The starting design was a 69-residue minibinder that laid its strands and loops against a Roadblock/LAMTOR2 domain-containing protein from Myxococcota. Everything said here about binding was inferred from computed structures, and nothing was measured.

Target: MFAETLKKVCDNVDGGLGAIVMGLDGIAVETYTRQADRVDINTVAMEFSFILSQVRKASDTLKIGAFEELTVKAERLVLCARMLSPQYFLAVALAPEGNFGKCRYLMRLATPALTAQL

Starting binder: MKYSIEELVEIAKKKVKEETGRELDIKEPPSLSGDHLEQVLAEESDDPYSAPAVHFILNVNTLEIKIYQ

The two are predicted to dock like this:
């Protein structure tokens, strides 16, 4: 299930705040929130879904291959996003000092299981 | 660049061992972006999600390192 995989990724990364599978249309498929007082993962992912669609479009226009991942490191939040298909992505939000390298690694490991459920 | 990628990875692994006490295995290829080399190291495990893992970012010129555990 999506929920078990989201929990496993988010809970095993230092700084993990929440995780979500969402479509590029901004509609959530499954949400896991570890620290709701620190982040509204649905709102964050929805705001970035448009940016991800623009990156995918740019990658297609430039013919550099399928867009795979984006990491946004901001003062108060780190967002790691990874495409699961042309239409869906996985996102994990972390505290600013979070282990975003492990996060990206675990997100890559989780992709086959999530993709199989889509 | 003064060191090869292989030498830099070994330098970083030694610094990680000094700071964390852990001798960890490579789980992904190193990535070089600008002056920074980064890599994820982890313990070998039947459950890779729960295995201790370190992400390091090494400045290839100064050899200063940032370690996330």
């Amino acid at each position: 299930m999506f929920a078990e995989t989201l929990k496993k990724v988010c809970d095993n990364v230092d700084g993990g705040l929440g995780a979500i599978v969402m479509g590029l249309d901004g509609i959530a498929v499954e949400t896991y929130t570890r620290q709701a007082d620190r982040v509204d993962i649905n709102t964050v992912a929805m705001e970035f879904s448009f940016i991800l669609s623009q990156v995918r479009k740019a990658s297609d226009t430039l013919k550099i291959g399928a867009f795979e991942e984006l990491t946004v490191k901001a003062e108060r939040l780190v967002l790691c996003a990874r495409m699961l298909s042309p239409q869906y992505f996985l996102a994990v939000a972390l505290a600013p000092e979070g282990n975003f390298g492990k996060c990206r690694y675990l997100m890559r490991l989780a992709t086959p299981a999530l993709t199989a459920q889509l | 660049m003064k060191y090869s990628i292989e030498e830099l990875v070994e330098i970083a692994k030694k610094k990680v061992k000094e700071e964390t006490g852990r001798e960890l295995d490579i789980k992904e290829p190193p990535s070089l972006s600008g002056d920074h080399l980064e890599q994820v190291l982890a313990e070998e495990s039947d459950d890779p999600y729960s295995a201790p893992a370190v992400h390091f970012i090494l400045n290839v010129n100064t050899l200063e390192i940032k370690i996330y555990q």

Binder A51, A53, H55 and Y68 hydrogen-bonded along the target's N99 to K102 stretch, where a loop entered a helix. Binder Y49 lay against target K8, V9, L106, L109 and A110, with P48 beside it on L109. Binder K27, E28 and V40 covered target Y105, while binder E28 and E38 formed salt bridges with R108 and R104, respectively. Each candidate was compared with the baseline, the best design up to that point.

With V40T/Q69N on the binder, predicted affinity increased. In the second strand, V40 had rested on target G101 and Y105. Threonine, similar in shape but bearing a hydroxyl, kept the G101 contact and hydrogen-bonded to its backbone, while binder H55 lost its own bond there and E38 its salt bridge. The terminal N69 remained peripheral. Neither replacement was tested alone, and both entered the baseline.

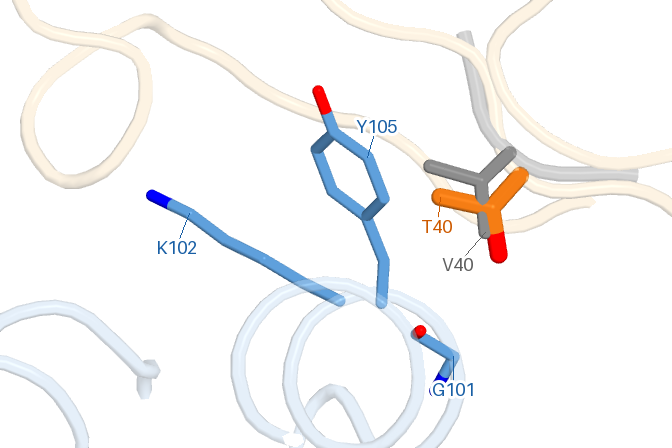
Binder V40T near target G101, K102 and Y105, with the old side chain gray, the new one orange and target residues blue. Each close-up shows one of several predicted models, with close polar atoms joined by dashes; the discussion ignores those that don't recur across predictions.

A42H/Y49L/Y68H was predicted to make binding much weaker. Binder A42 had only grazed target Y105, but both tyrosines had made broad contacts that smaller side chains might not reproduce. The candidate could not be placed reliably on the target, so the cause stayed uncertain.

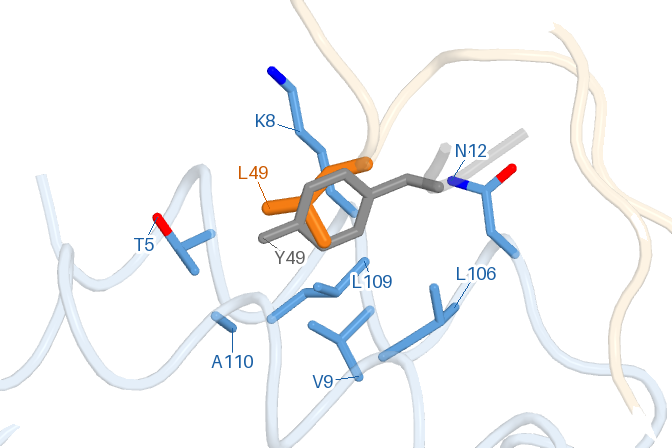
Binder Y49L among target T5, K8, V9, N12, L106, L109 and A110.

Set against the baseline, K27E/A42V showed superior modelled binding. Valine at strand position 42 reached target Y105, plausibly adding nonpolar contact that alanine was too short to supply. Loop residue 27 gave up its contacts with target Y105 and R108, and binder T40 lost its hydrogen bond to G101. The pair was carried forward with the credit undivided.

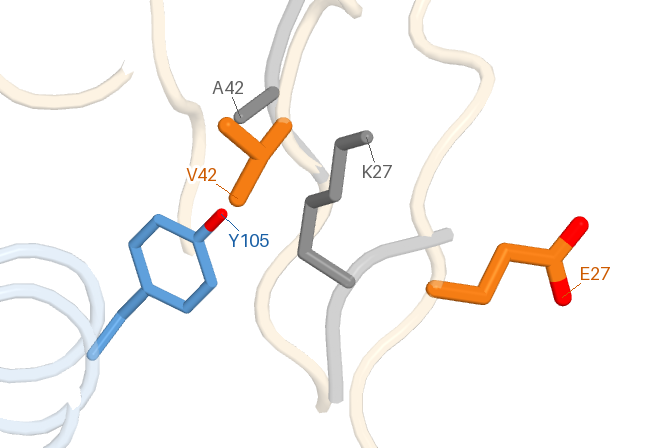
Binder K27E and A42V beside target Y105.

The E28K/S50T candidate was expected to bind far less strongly. Binder E28 had touched target Y105 and paired with R108, whereas lysine set a positive charge against that arginine. However, neighboring E27 took over both roles, so a lost salt bridge was an incomplete explanation. T50 only brushed target N12.

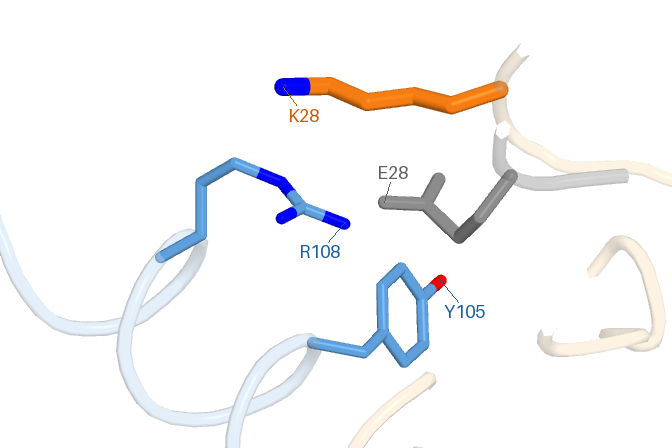
Binder E28K with target Y105 and R108.

R22K/S50T kept about the same predicted affinity, and the baseline stood. Binder loop position 22 made no lasting target contact with either side chain, and position 50 stayed at the margin of target N12 and K102.

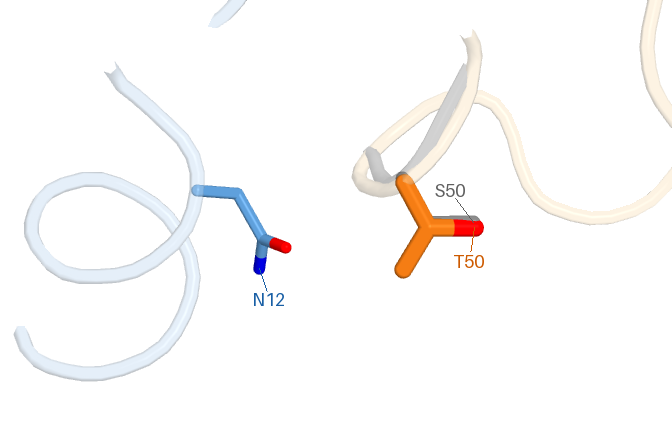
Binder S50T near target N12.

For R22K/E28K, the computed strength of binding shrank. Binder K22 stayed clear of the target, while K28 again faced R108 and E27 took up the salt bridge. Binder Y49 gained a backbone hydrogen bond to target K102 but left A110. Since R22K and S50T had been tolerated together, E28K was the likely liability in this baseline.

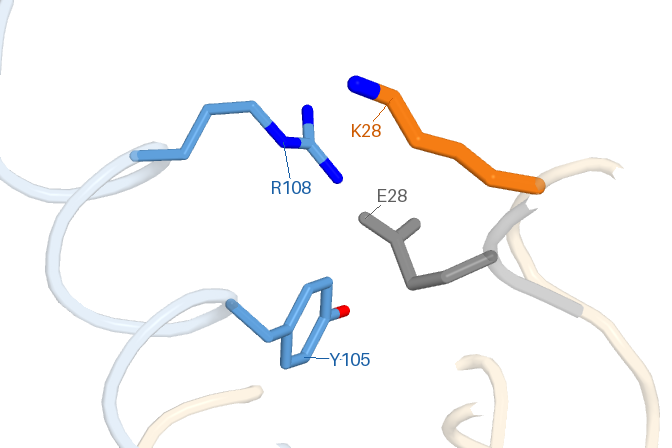
Binder E28K alongside target Y105 and R108.

With P48E/A53Y, predicted affinity decreased sharply, and no dependable binding arrangement emerged. Binder P48 had offered a rigid, nonpolar ring to target L109, a poor partner for glutamate. A53, in the third strand, had sat against target K102 with its backbone bonded to N99, where tyrosine may have been too bulky.

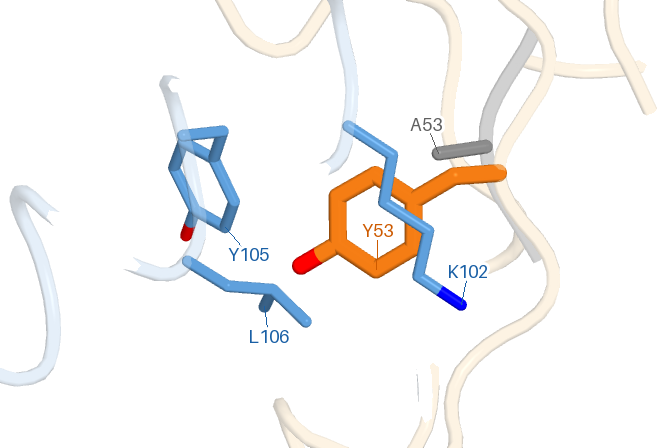
Binder A53Y with target K102, Y105 and L106.

Y49F/H55K was predicted to weaken binding greatly. Phenylalanine lacked the hydroxyl through which binder Y49 had bonded to the backbone of target A110. Lysine replaced the H55 ring, which had lain on target F100 and G101, with a flexible charged chain. Either could have mattered, but the modelled complex was too uncertain to tell.

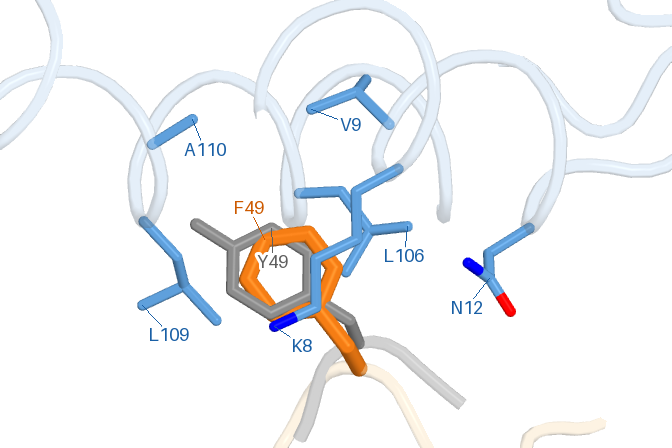
Binder Y49F among target K8, V9, N12, L106, L109 and A110.

Modelled binding of V54N/I57E was far inferior to the baseline's. Both third-strand residues had been marginal to the interface, and E57 actually gained a salt bridge with target K73. Meanwhile, binder E28 switched from target R108 to R104, E27 took its place, and Y49 lost its bond to A110. Polar side chains may have unsettled a strand previously supported by valine and isoleucine.

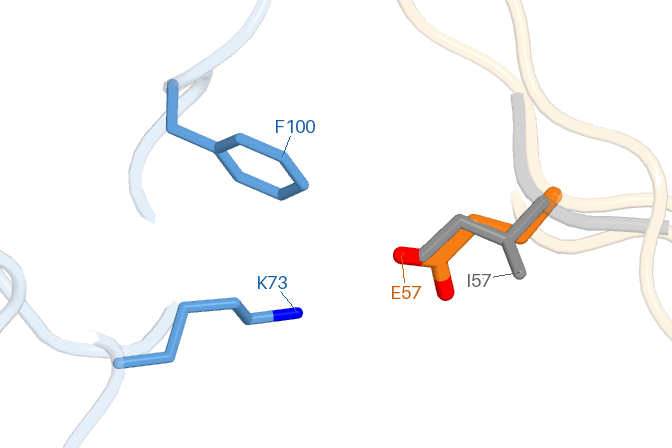
Binder I57E near target K73 and F100.

E28D/A51S/Y68E was expected to bind much less strongly, and its position on the target was unresolved. Aspartate shortened the binder's reach toward target R108, and serine added a hydroxyl where A51 had bonded to K102 through its backbone. Glutamate removed the fourth-strand Y68 ring, which in this baseline lay across target E97, N99 and F100 and hydrogen-bonded to K73. It may also have been repelled by E97.

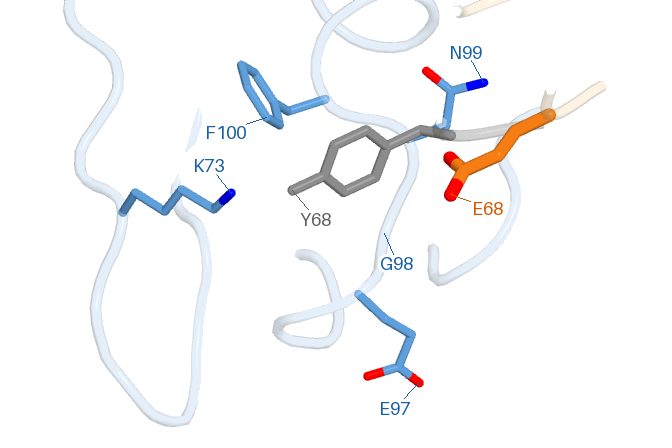
Binder Y68E with target K73, E97, G98, N99 and F100.

E28Q/E38N/A53L lost a great deal of predicted affinity. Binder Q28 surrendered the R108 salt bridge to E27, and N38 lost a faint contact with target F100. L53 kept the backbone bond to target N99 and reached G101 and Y105 as well as K102, but binder V42 left Y105 and Y49 left A110. The larger leucine may have displaced its neighbors.

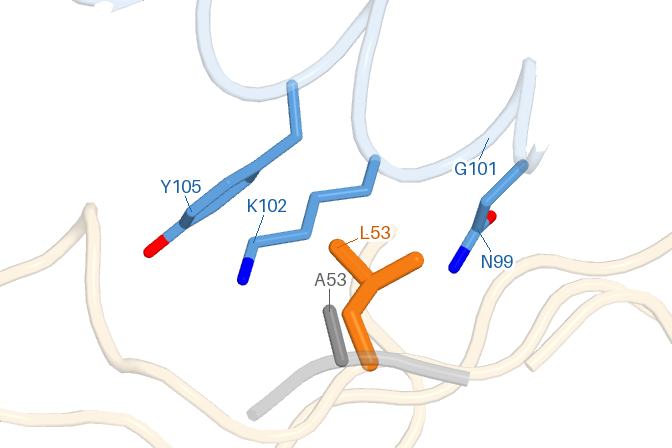
Binder A53L against target N99, G101, K102 and Y105.

For H36Y/S50T, the computed strength of binding persisted at about the baseline level. Neither ring at binder strand position 36 engaged the target steadily, and T50 remained peripheral. The pair was not adopted.

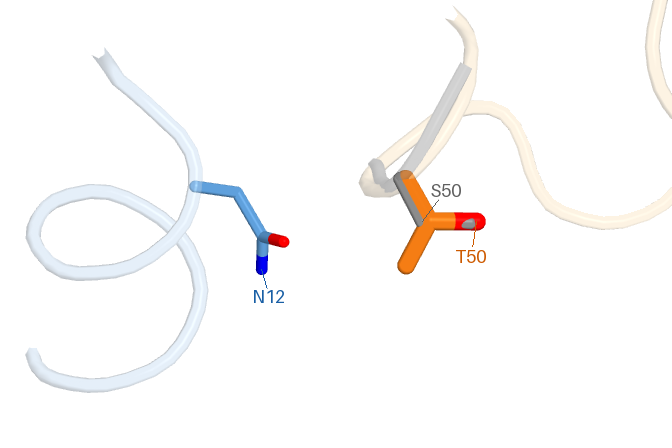
Binder S50T beside target N12.

With E44D/S50T, predicted affinity roughly matched that of the baseline, which was retained. The shortened acid sat in a binder loop with no regular target contact, and T50 merely skimmed target N12.

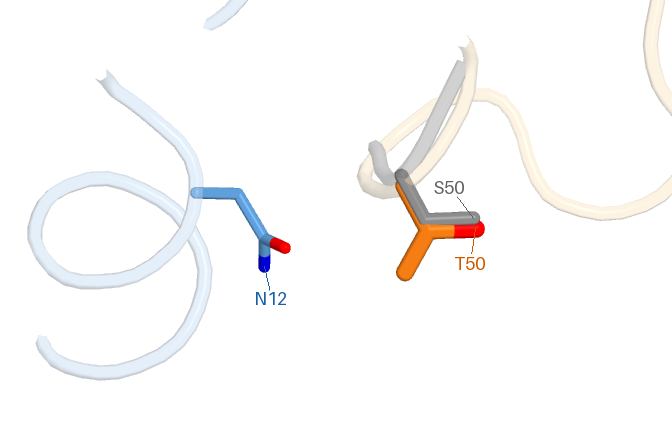
Binder S50T and target N12.

E27V/Y68F was predicted to make binding far weaker. Binder V27 gained contact with target Y105, and F68 preserved the ring contacts and the backbone bond to N99 but could not hydrogen-bond to K73. That suggested a role for the tyrosine hydroxyl, although losing the acid at position 27 could also have been responsible.

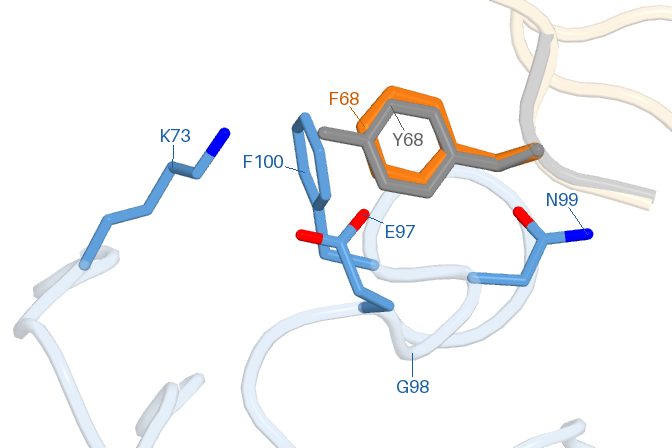
Binder Y68F with target K73, E97, G98, N99 and F100.

I26G/E28K/S50T showed superior modelled binding and became the baseline. Binder G26 lost a slight contact with target Y105. As before, K28 lay against R108, E27 engaged Y105 and R108, and Y49 bonded to the K102 backbone, while T50 stayed marginal. E28K/S50T alone had fared much worse on the same baseline, so I26G made the difference in this combination. The contacts did not show why, though glycine may have let the loop adopt the arrangement with less strain.

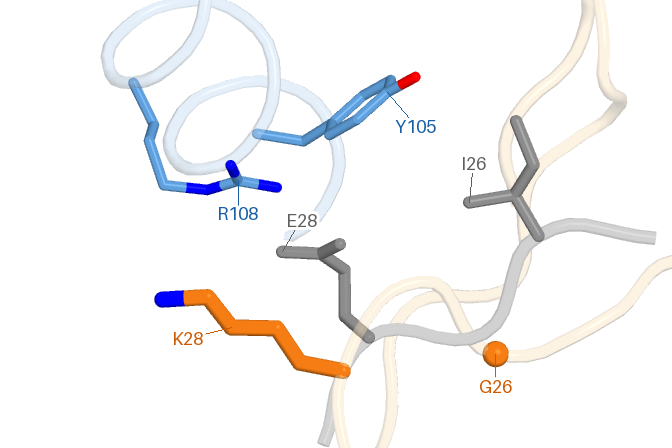
Binder E28K and I26G near target Y105 and R108.

K28D/V42L was expected to bind much less strongly. Binder D28 turned a like-charge contact with target R108 into a salt bridge, and L42 still touched Y105, but binder E27 lost its contact with that ring. Adjacent acids or the bulkier leucine may have disturbed the fit, and matching charges was not enough.

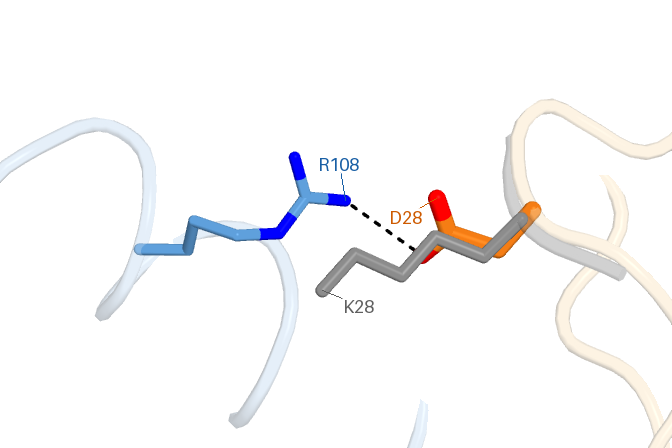
Binder K28D beside target R108.

P48N/Y68E suffered a large loss of predicted affinity, with no trustworthy placement on the target. It removed the binder proline from target L109 and the tyrosine from E97, N99 and F100. Polar replacements plausibly suited these ring-binding surfaces poorly, though their effects could not be separated.

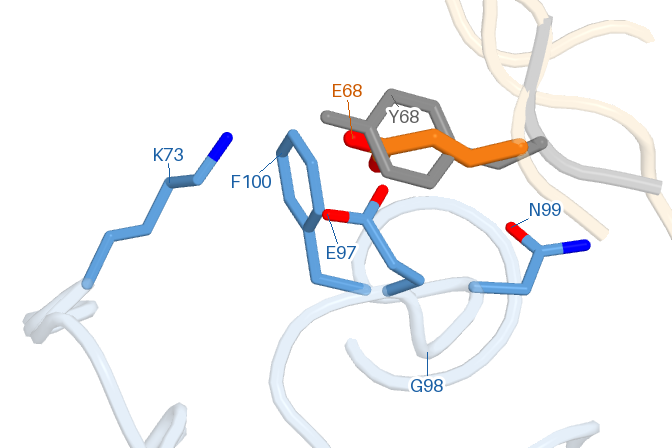
Binder Y68E, laid onto the earlier design's pose, with target K73, E97, G98, N99 and F100.

The best design overall therefore carried I26G/K27E/E28K/V40T/A42V/S50T/Q69N. It was predicted to bind far better than the start, through a confidently modelled interface.

Final binder: MKYSIEELVEIAKKKVKEETGRELDGEKPPSLSGDHLEQTLVEESDDPYTAPAVHFILNVNTLEIKIYN

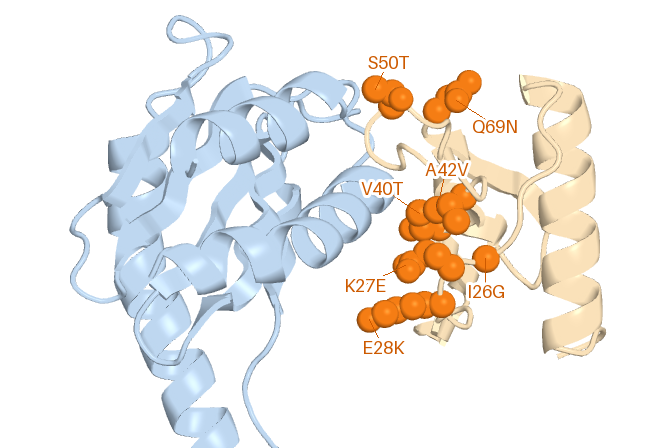
The whole final complex, with the target pale blue, the binder pale orange and side chains that differ from the start as orange spheres.

The predictions favored a binder that kept its backbone hydrogen bonds to target N99 and K102, made through positions 49, 51, 53 and 68, with a small alanine at 53. They favored binder Y49 on target K8, V9 and L106, P48 on L109, H55 on F100 and G101, and Y68 across E97, N99 and F100 with its hydroxyl at K73. Compact, branched T40 and V42 suited target G101 and Y105. Target R108 was best served by binder E27, with K28 favored only alongside G26.

Conservative replacements at binder positions 22, 36, 44 and 50 made little predicted difference. The things to avoid were bulk at 53, polar side chains at 54 and 57, and replacement of the rings at 48, 49, 55 and 68, although each warning came from combined replacements. A new salt bridge was no assurance of stronger predicted binding when the surrounding fit suffered.